User: The target is the flagellar biosynthesis protein FlgN from the Bacteroidota/Chlorobiota group: MSIPNLIELLLKQRENLKRLLDNARKKQKALVANNRELLDECIKDEQRLILAVQNAESGRLQVIKEINREQGFEENEFRLAKLTANLGEVLTNEAKEAIIKSERAIRIFIEEISHTNNQNMFLIQHSKQFIDTTLKAVFGANNKSILDRKV

The starting minibinder is: SGVYAFIYEDDDGNIVFELIFEDDDGDETIYTFERPKDSPYARLGAALLTSGLLFLLLFEIENPGDDESLEELAQAAYDELEEFIENSPLQ

The two are predicted to dock like this:
Amino acid sequence: MSIPNLIELLLKQRENLKRLLDNARKKQKALVANNRELLDECIKDEQRLILAVQNAESGRLQVIKEINREQGFEENEFRLAKLTANLGEVLTNEAKEAIIKSERAIRIFIEEISHTNNQNMFLIQHSKQFIDTTLKAVFGANNKSILDRKV
Amino acid sequence: SGVYAFIYEDDDGNIVFELIFEDDDGDETIYTFERPKDSPYARLGAALLTSGLLFLLLFEIENPGDDESLEELAQAAYDELEEFIENSPLQ
Repeated sequence: MSIPNLIELLLKQRENLKRLLDNARKKQKALVANNRELLDECIKDEQRLILAVQNAESGRLQVIKEINREQGFEENEFRLAKLTANLGEVLTNEAKEAIIKSERAIRIFIEEISHTNNQNMFLIQHSKQFIDTTLKAVFGANNKSILDRKV
Repeated sequence: SGVYAFIYEDDDGNIVFELIFEDDDGDETIYTFERPKDSPYARLGAALLTSGLLFLLLFEIENPGDDESLEELAQAAYDELEEFIENSPLQ
């Protein structure tokens, strides 16, 4: 049954994104604290969770494609708002509520992840700037480092 | 279509960063970078790569089917990582 499969994938994606947000916040703490071990853990978890999000999204798009095909809708219309509108009374009230609630939660998590991730990218660049400044101070001007003399 | 990243240690002790863009036809563009694992930039480079991948993932979710923009952003993410690692006083 394609509608229950869609709802299950939305719930799975909601959970994936919640974990991704939690990990992004943990990564930020690791960057601020200069905690190398925690940062390594967050990097590994981020890759794993990104893959989980990609897999759930691919599954969602495939199930939407199947629903559209079965109902005679535009097969490649993947927008969830359009799908729910096209389905109309095919959806029970319970299914409609579940889809809307999951969509709302997913959108909120995406916004929070995007904000946290932007802060993390800024912190990473800031951390590099400190390393660059320290190395410049240790090695002095243009060409005094042992490394610079090699090419 | 999609964007992927891999971070792994090769047999020579280098950290390898791969960013992969796959178009709708299944053709892959692969951006590869490596640095010694003891580099002060290796960990931060990995952190930047996975944050860049996350940005690309969120863009793809919010803009499905816009492969041209996704490819441009993937190239920009690679260019940023390359500049981050290459513009170091130590390699």

All structures and binding effects here come from prediction, not laboratory measurement.

The first variant carries E28K in strand 3 and L56V in helix 1, where neither original residue steadily contacts the target. What happens?

Model: The calculation strongly disfavors it, so the starting design remains the parent, the best so far. Neither new residue makes steady contact, yet the binder shifts and loses interactions with the target's Ile50, Gln54 and Gln125. The contacts don't explain why.

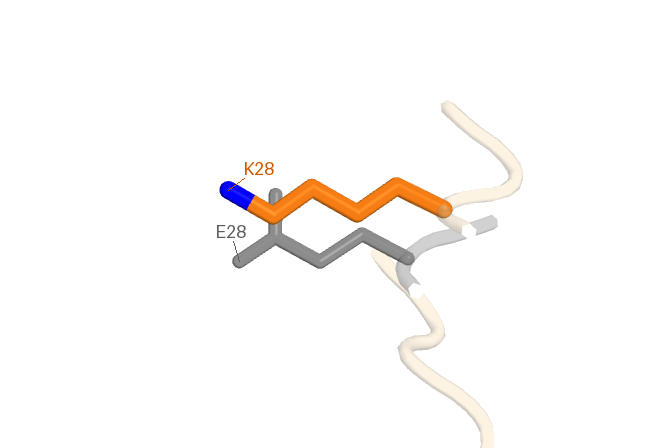
E28K with the old binder overlaid on the new pose; close-ups show old side chains gray, new ones orange and any nearby target residues blue. Only one of the repeated predictions is pictured each time, with dashes for its possible hydrogen bonds; the discussion ignores those that don't recur across predictions.

User: What about D27E in strand 3, L53K in helix 1 and E82R in helix 2? Only Leu53 touches the target, at Ile50.

Model: This variant outperforms in silico and becomes the parent. Lys53 only grazes Ile50, and the other two make no steady contact. The binder's Pro40 and Leu48 gain the target's Ile131 and Met121, while strand 1 loses contacts with Gln47 and Gln54. Helix 1 may sit better, but no single substitution can be credited.

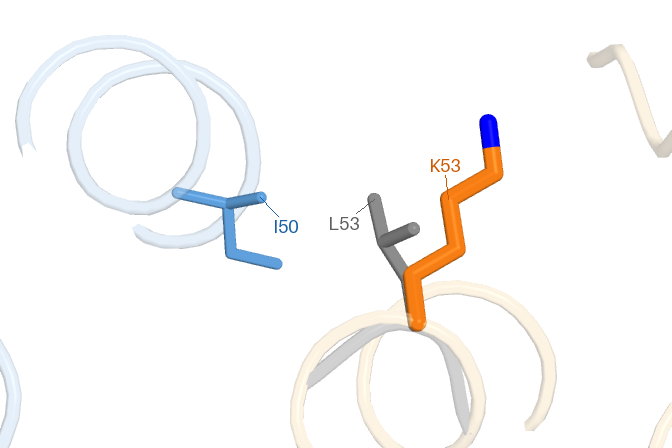
L53K beside the target's Ile50.

User: And L58G with L90F? Leu58, in helix 1, rests against the target's Ile110, Ile113 and Ser114; loop residue Leu90 has no steady partner.

Model: It underperforms badly in silico, with no reliable binding pose. Glycine removes a hydrophobic side chain and tends to loosen helices, making L58G the likelier cause.

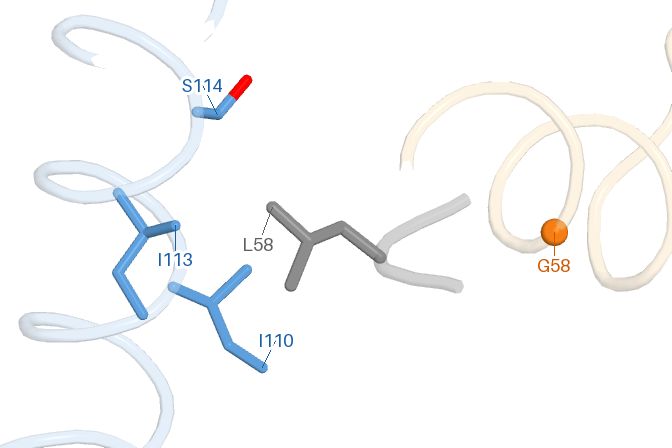
L58G overlaid on the parent's pose, near the target's Ile110, Ile113 and Ser114.

User: How do E62D and E80H fare? Glu62 in helix 1 meets the target's Ile110, and Glu80 in helix 2 hydrogen-bonds to its Gln125.

Model: The prediction is essentially unchanged, and the parent stays. The shorter Asp62 just brushes Ile110, while His80 keeps the hydrogen bond, suggesting that it needs no negative charge.

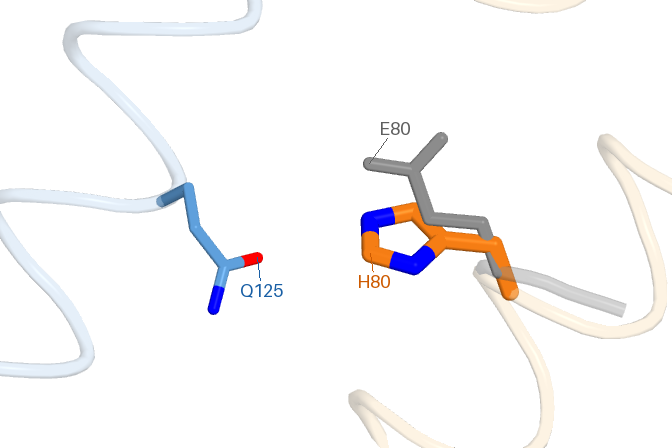
E80H beside the target's Gln125.

User: What of Y4D and I7F in strand 1? Tyr4 now has no steady contact, and Ile7 lightly touches the target's Gln47.

Model: The calculation favors the pair, and both are carried forward. Asp4 has no steady partner, but Phe7 lies against the target's Ile43 and Gln47. Its larger ring probably covers nonpolar surface that isoleucine cannot reach, although Y4D may contribute.

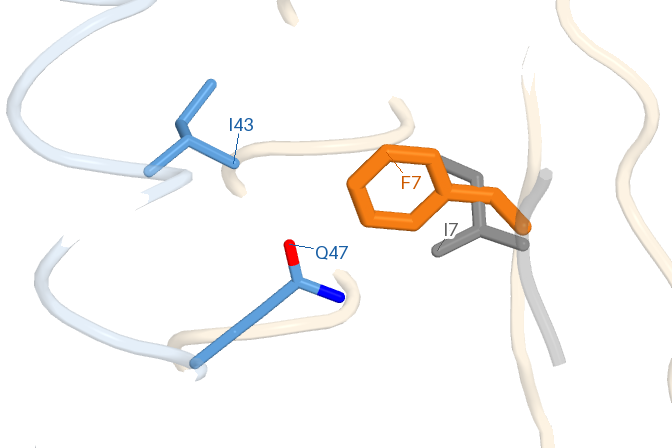
I7F with the target's Ile43 and Gln47.

User: Suppose L58Q and E62M come together. Both original residues contact the target's Ile110, and Leu58 also meets Ile113 and Ser114.

Model: That variant is heavily disfavored by the calculation. The binder adopts a different pose, with Gln58 skimming the target's Ser127 and Ile131 and Met62 lacking steady contact. A polar amide plausibly suits the isoleucine patch poorly.

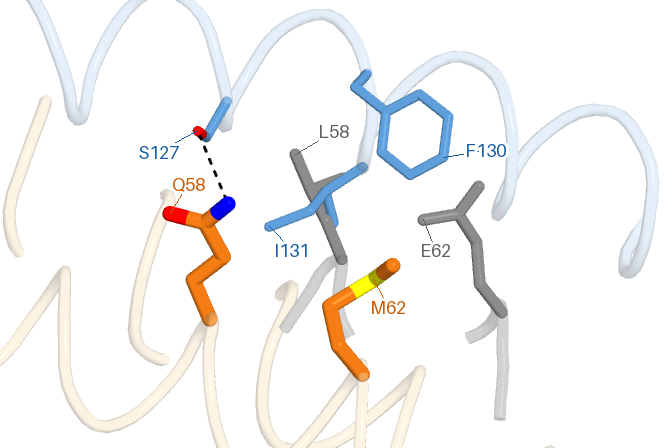
L58Q and E62M, with the old binder overlaid on the new pose, near the target's Ser127, Phe130 and Ile131.

User: What about E18D in strand 2 and E68D in helix 2, both without steady target contact?

Model: They are neutral in silico and are not kept. Both aspartates preserve the charge and remain outside the interface.

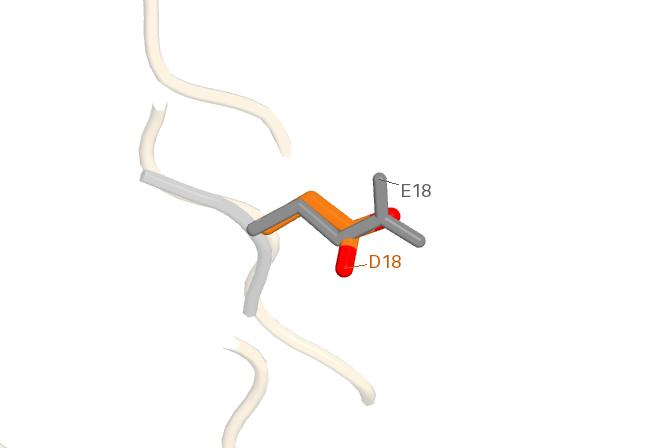
E18D, with no target residue close enough to draw.

User: And S1G with Q91L, at the chain ends, where neither residue engages the target?

Model: The calculation sees no real difference, so the parent stands. Leu91 does reach the target's Leu135, but a contact from a presumably mobile terminus may be worth little.

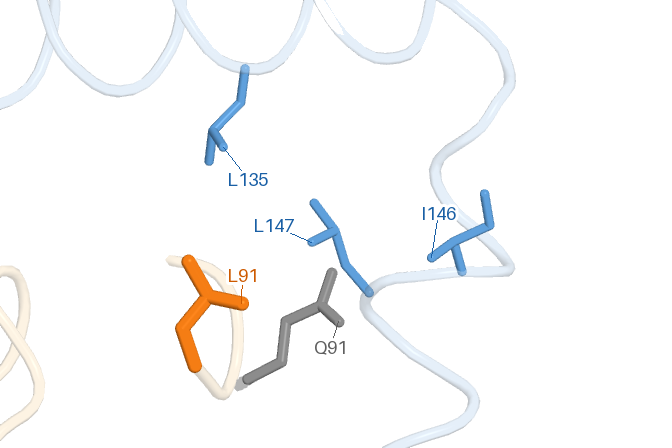
Q91L near the target's Leu135, Ile146 and Leu147.

User: What if S1G accompanies Y78F in helix 2? Neither Ser1 nor Tyr78 has a steady target partner.

Model: The variant ties with the parent in silico and is set aside. Neither replacement gains a contact, and the two lost hydroxyls appear dispensable.

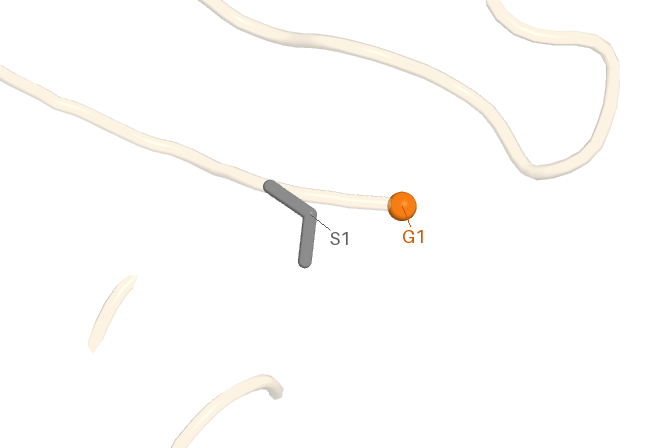
S1G, with the old binder overlaid on the new pose and no target residue nearby.

User: How about F6Y in strand 1 with E28K, both outside the interface?

Model: Predicted binding holds level, and the parent is retained. Neither new residue engages the target. Since Lys28 is tolerated here, L56V becomes the suspect in the first variant, though the parent has since changed.

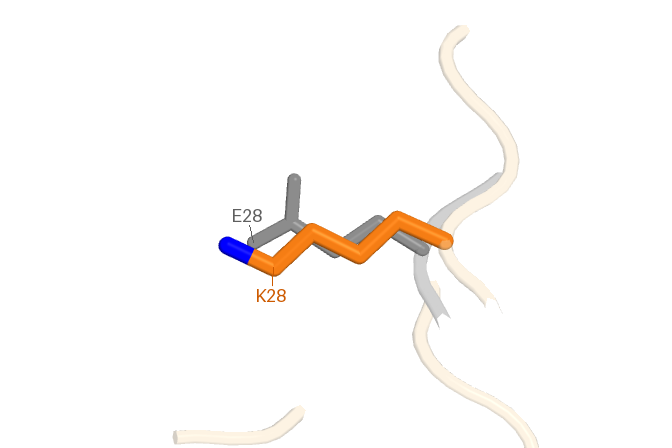
E28K, with no target residue in range.

User: Consider L57F, F84L and S88D. Leu57 in helix 1 contacts the target's Ile50, Val53 and Gln54. Phe84 in helix 2 covers Ile124, Gln125 and Lys128, and loop residue Ser88 grazes Lys128.

Model: The combination underperforms by a wide margin in silico. Phe57 loses Ile50, Leu84 keeps only Lys128, and Asp88 has no steady contact. The pose shifts, bringing the binder's Phe55 onto the target's Met121 but pulling Leu58 off Ile110. Added bulk at 57 or lost aromatic surface at 84 could be responsible.

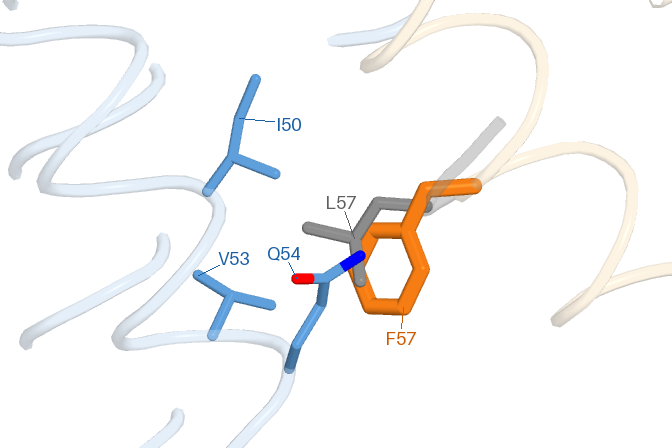
L57F with the target's Ile50, Val53 and Gln54.

User: What happens when S1G, E28K and Y78F, all at noncontacting positions, are combined?

Model: The calculation is indifferent, and none is adopted. All three stay clear of the target, so they apparently have no small gains to add up.

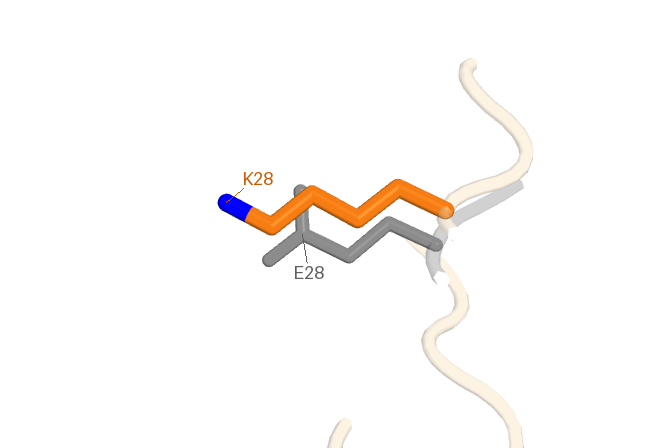
E28K, with no target residue near enough to show.

User: And L48G, L54R and E80I? In helix 1, Leu48 touches the target's Met121 and Ile124, while Leu54 nestles among Leu20, Ile50, Ile113 and Asn117. Glu80 hydrogen-bonds to Gln125.

Model: The calculation sharply disfavors this set and cannot place the binder reliably. Glycine strips away packing, arginine brings charge to a mostly hydrophobic pocket, and isoleucine's side chain cannot hydrogen-bond. Any of these could matter.

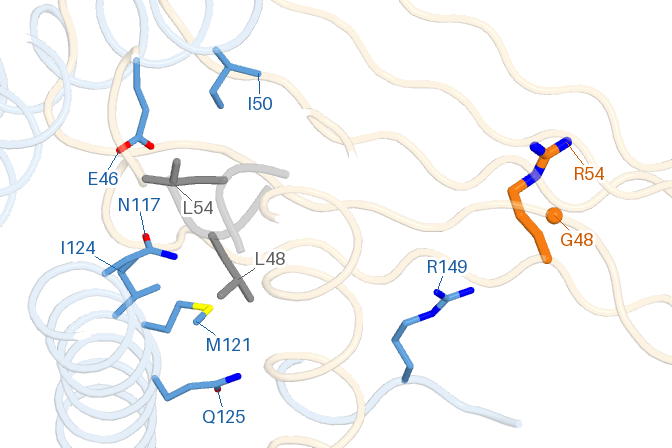
L54R and L48G overlaid on the parent's pose, near target residues including Ile50, Asn117, Met121 and Ile124.

User: What about P40A, Y41E and L57E in helix 1? Pro40 meets the target's Ile131; Tyr41 contacts Lys128, Ile131 and Leu135 and hydrogen-bonds to Asp132. Leu57 lies against Ile50, Val53 and Gln54.

Model: In silico, this falls far below the parent, and no dependable pose emerges. Glu41 would trade an aromatic ring for a negative charge near Asp132, and Glu57 would face nonpolar residues. Both are plausible causes.

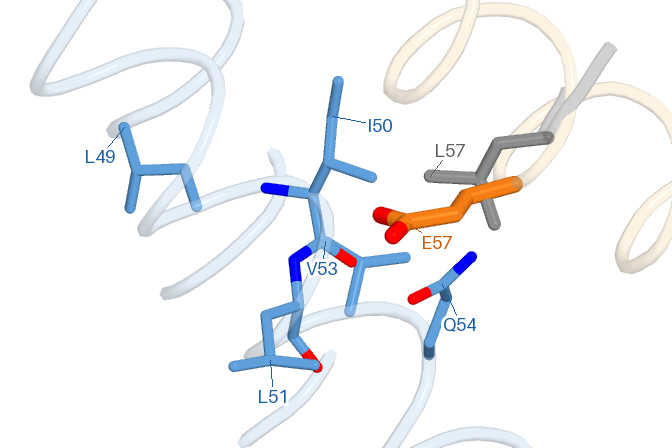
L57E overlaid on the parent's pose, near target residues including Ile50, Val53 and Gln54.

User: How do K53E, E80F and F84L do? Lys53 brushes the target's Ile50, Glu80 bonds to Gln125, and Phe84 spans Ile124, Gln125 and Lys128.

Model: They are strongly disfavored by the calculation, which leaves the pose uncertain. Helix 2 would lose both its hydrogen bond to Gln125 and its ring at 84, a likely cost, though the charge reversal at 53 could also contribute.

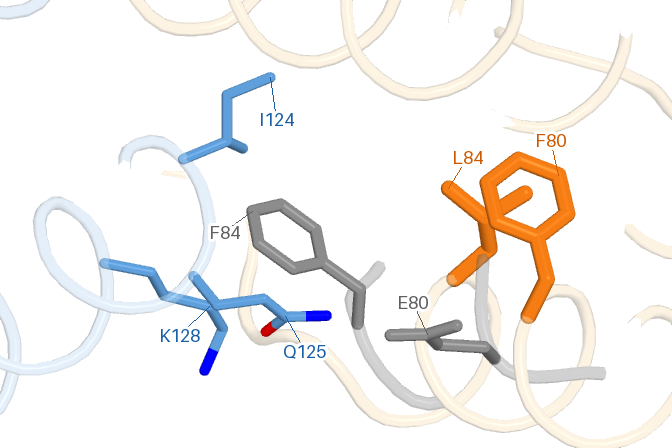
F84L and E80F overlaid on the parent's pose, beside the target's Ile124, Gln125 and Lys128.

User: And L58W with E62F, replacing Leu58 against the target's Ile110, Ile113 and Ser114, and Glu62 against Ile110?

Model: This variant greatly underperforms in silico. The binder shifts, leaving Trp58 in light contact with the target's Asn34 and Ser127 and Phe62 without a steady partner. The binder's Tyr41 and Ala46 also lose Leu135 and Ile43. The rings may be too bulky for the original site.

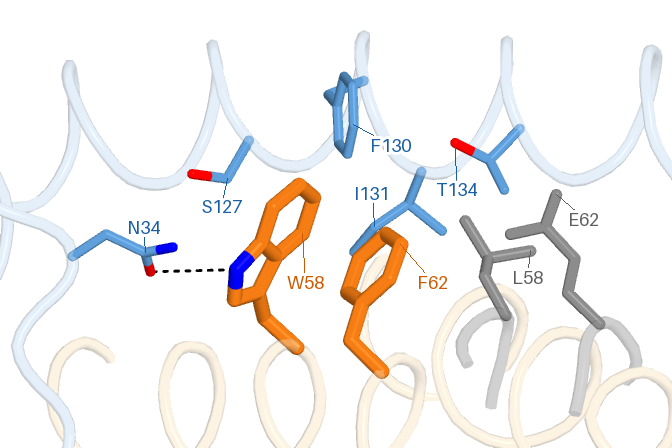
L58W and E62F, with the old binder overlaid on the new pose, near target residues including Asn34 and Ser127.

User: What about E34R in strand 3 with L57A? Glu34 has no steady contact, while Leu57 touches the target's Ile50, Val53 and Gln54.

Model: It comes out about even in silico, so the parent stays. Ala57 grazes Ile50 and Arg34 grazes the target's Asp148. The binder's Ile61 picks up Val53 and Ile110, perhaps compensating for the smaller side chain.

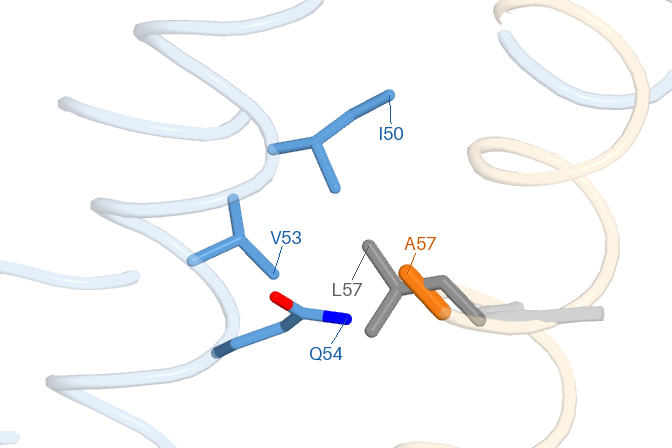
L57A with the target's Ile50, Val53 and Gln54.

User: Which design is best overall?

Model: The one carrying Y4D, I7F, D27E, L53K and E82R, which far outperforms the start in silico and has a confidently predicted interface: SGVDAFFYEDDDGNIVFELIFEDDDGEETIYTFERPKDSPYARLGAALLTSGKLFLLLFEIENPGDDESLEELAQAAYDELREFIENSPLQ

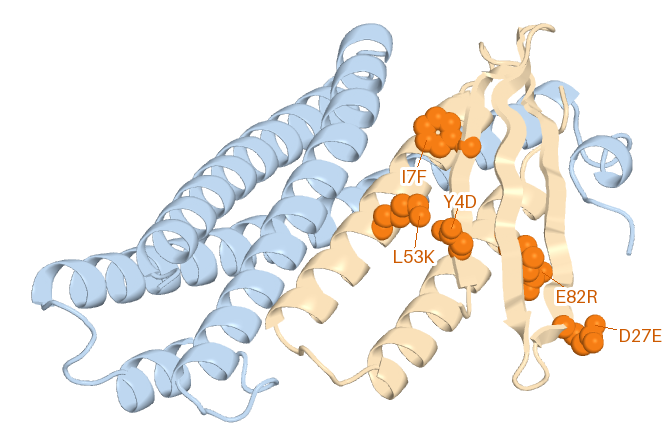
The final complex, with the target pale blue, the binder pale orange and the changed side chains as orange spheres.

User: What does this target want from a binder?

Model: The predictions favor a helix presenting medium-sized hydrophobic side chains: Leu48 against the target's Met121 and Ile124, Leu54 among Leu20, Ile50 and Ile113, and Leu58 against Ile110 and Ile113. Aromatic rings flank them, with Phe7 at the target's Ile43, Tyr41 at Ile131 and Phe84 at Ile124 and Lys128.

Polar contacts complete the modelled interface. The binder's Arg43 pairs with the target's Asp40, and Thr50 and Ser51 hydrogen-bond to its Lys27, though none was varied. Position 80 accepts glutamate or histidine, both bonding to Gln125.

Because substitutions come in groups, the cautions are inferences. The predictions argue against glycine at 48 or 58, charge at 41, 54 or 57, glutamine or tryptophan at 58, nonpolar residues at 80, and shrinking Phe84. Position 57 tolerates alanine alongside E34R, and most changes outside the interface do little, with L56V a possible exception.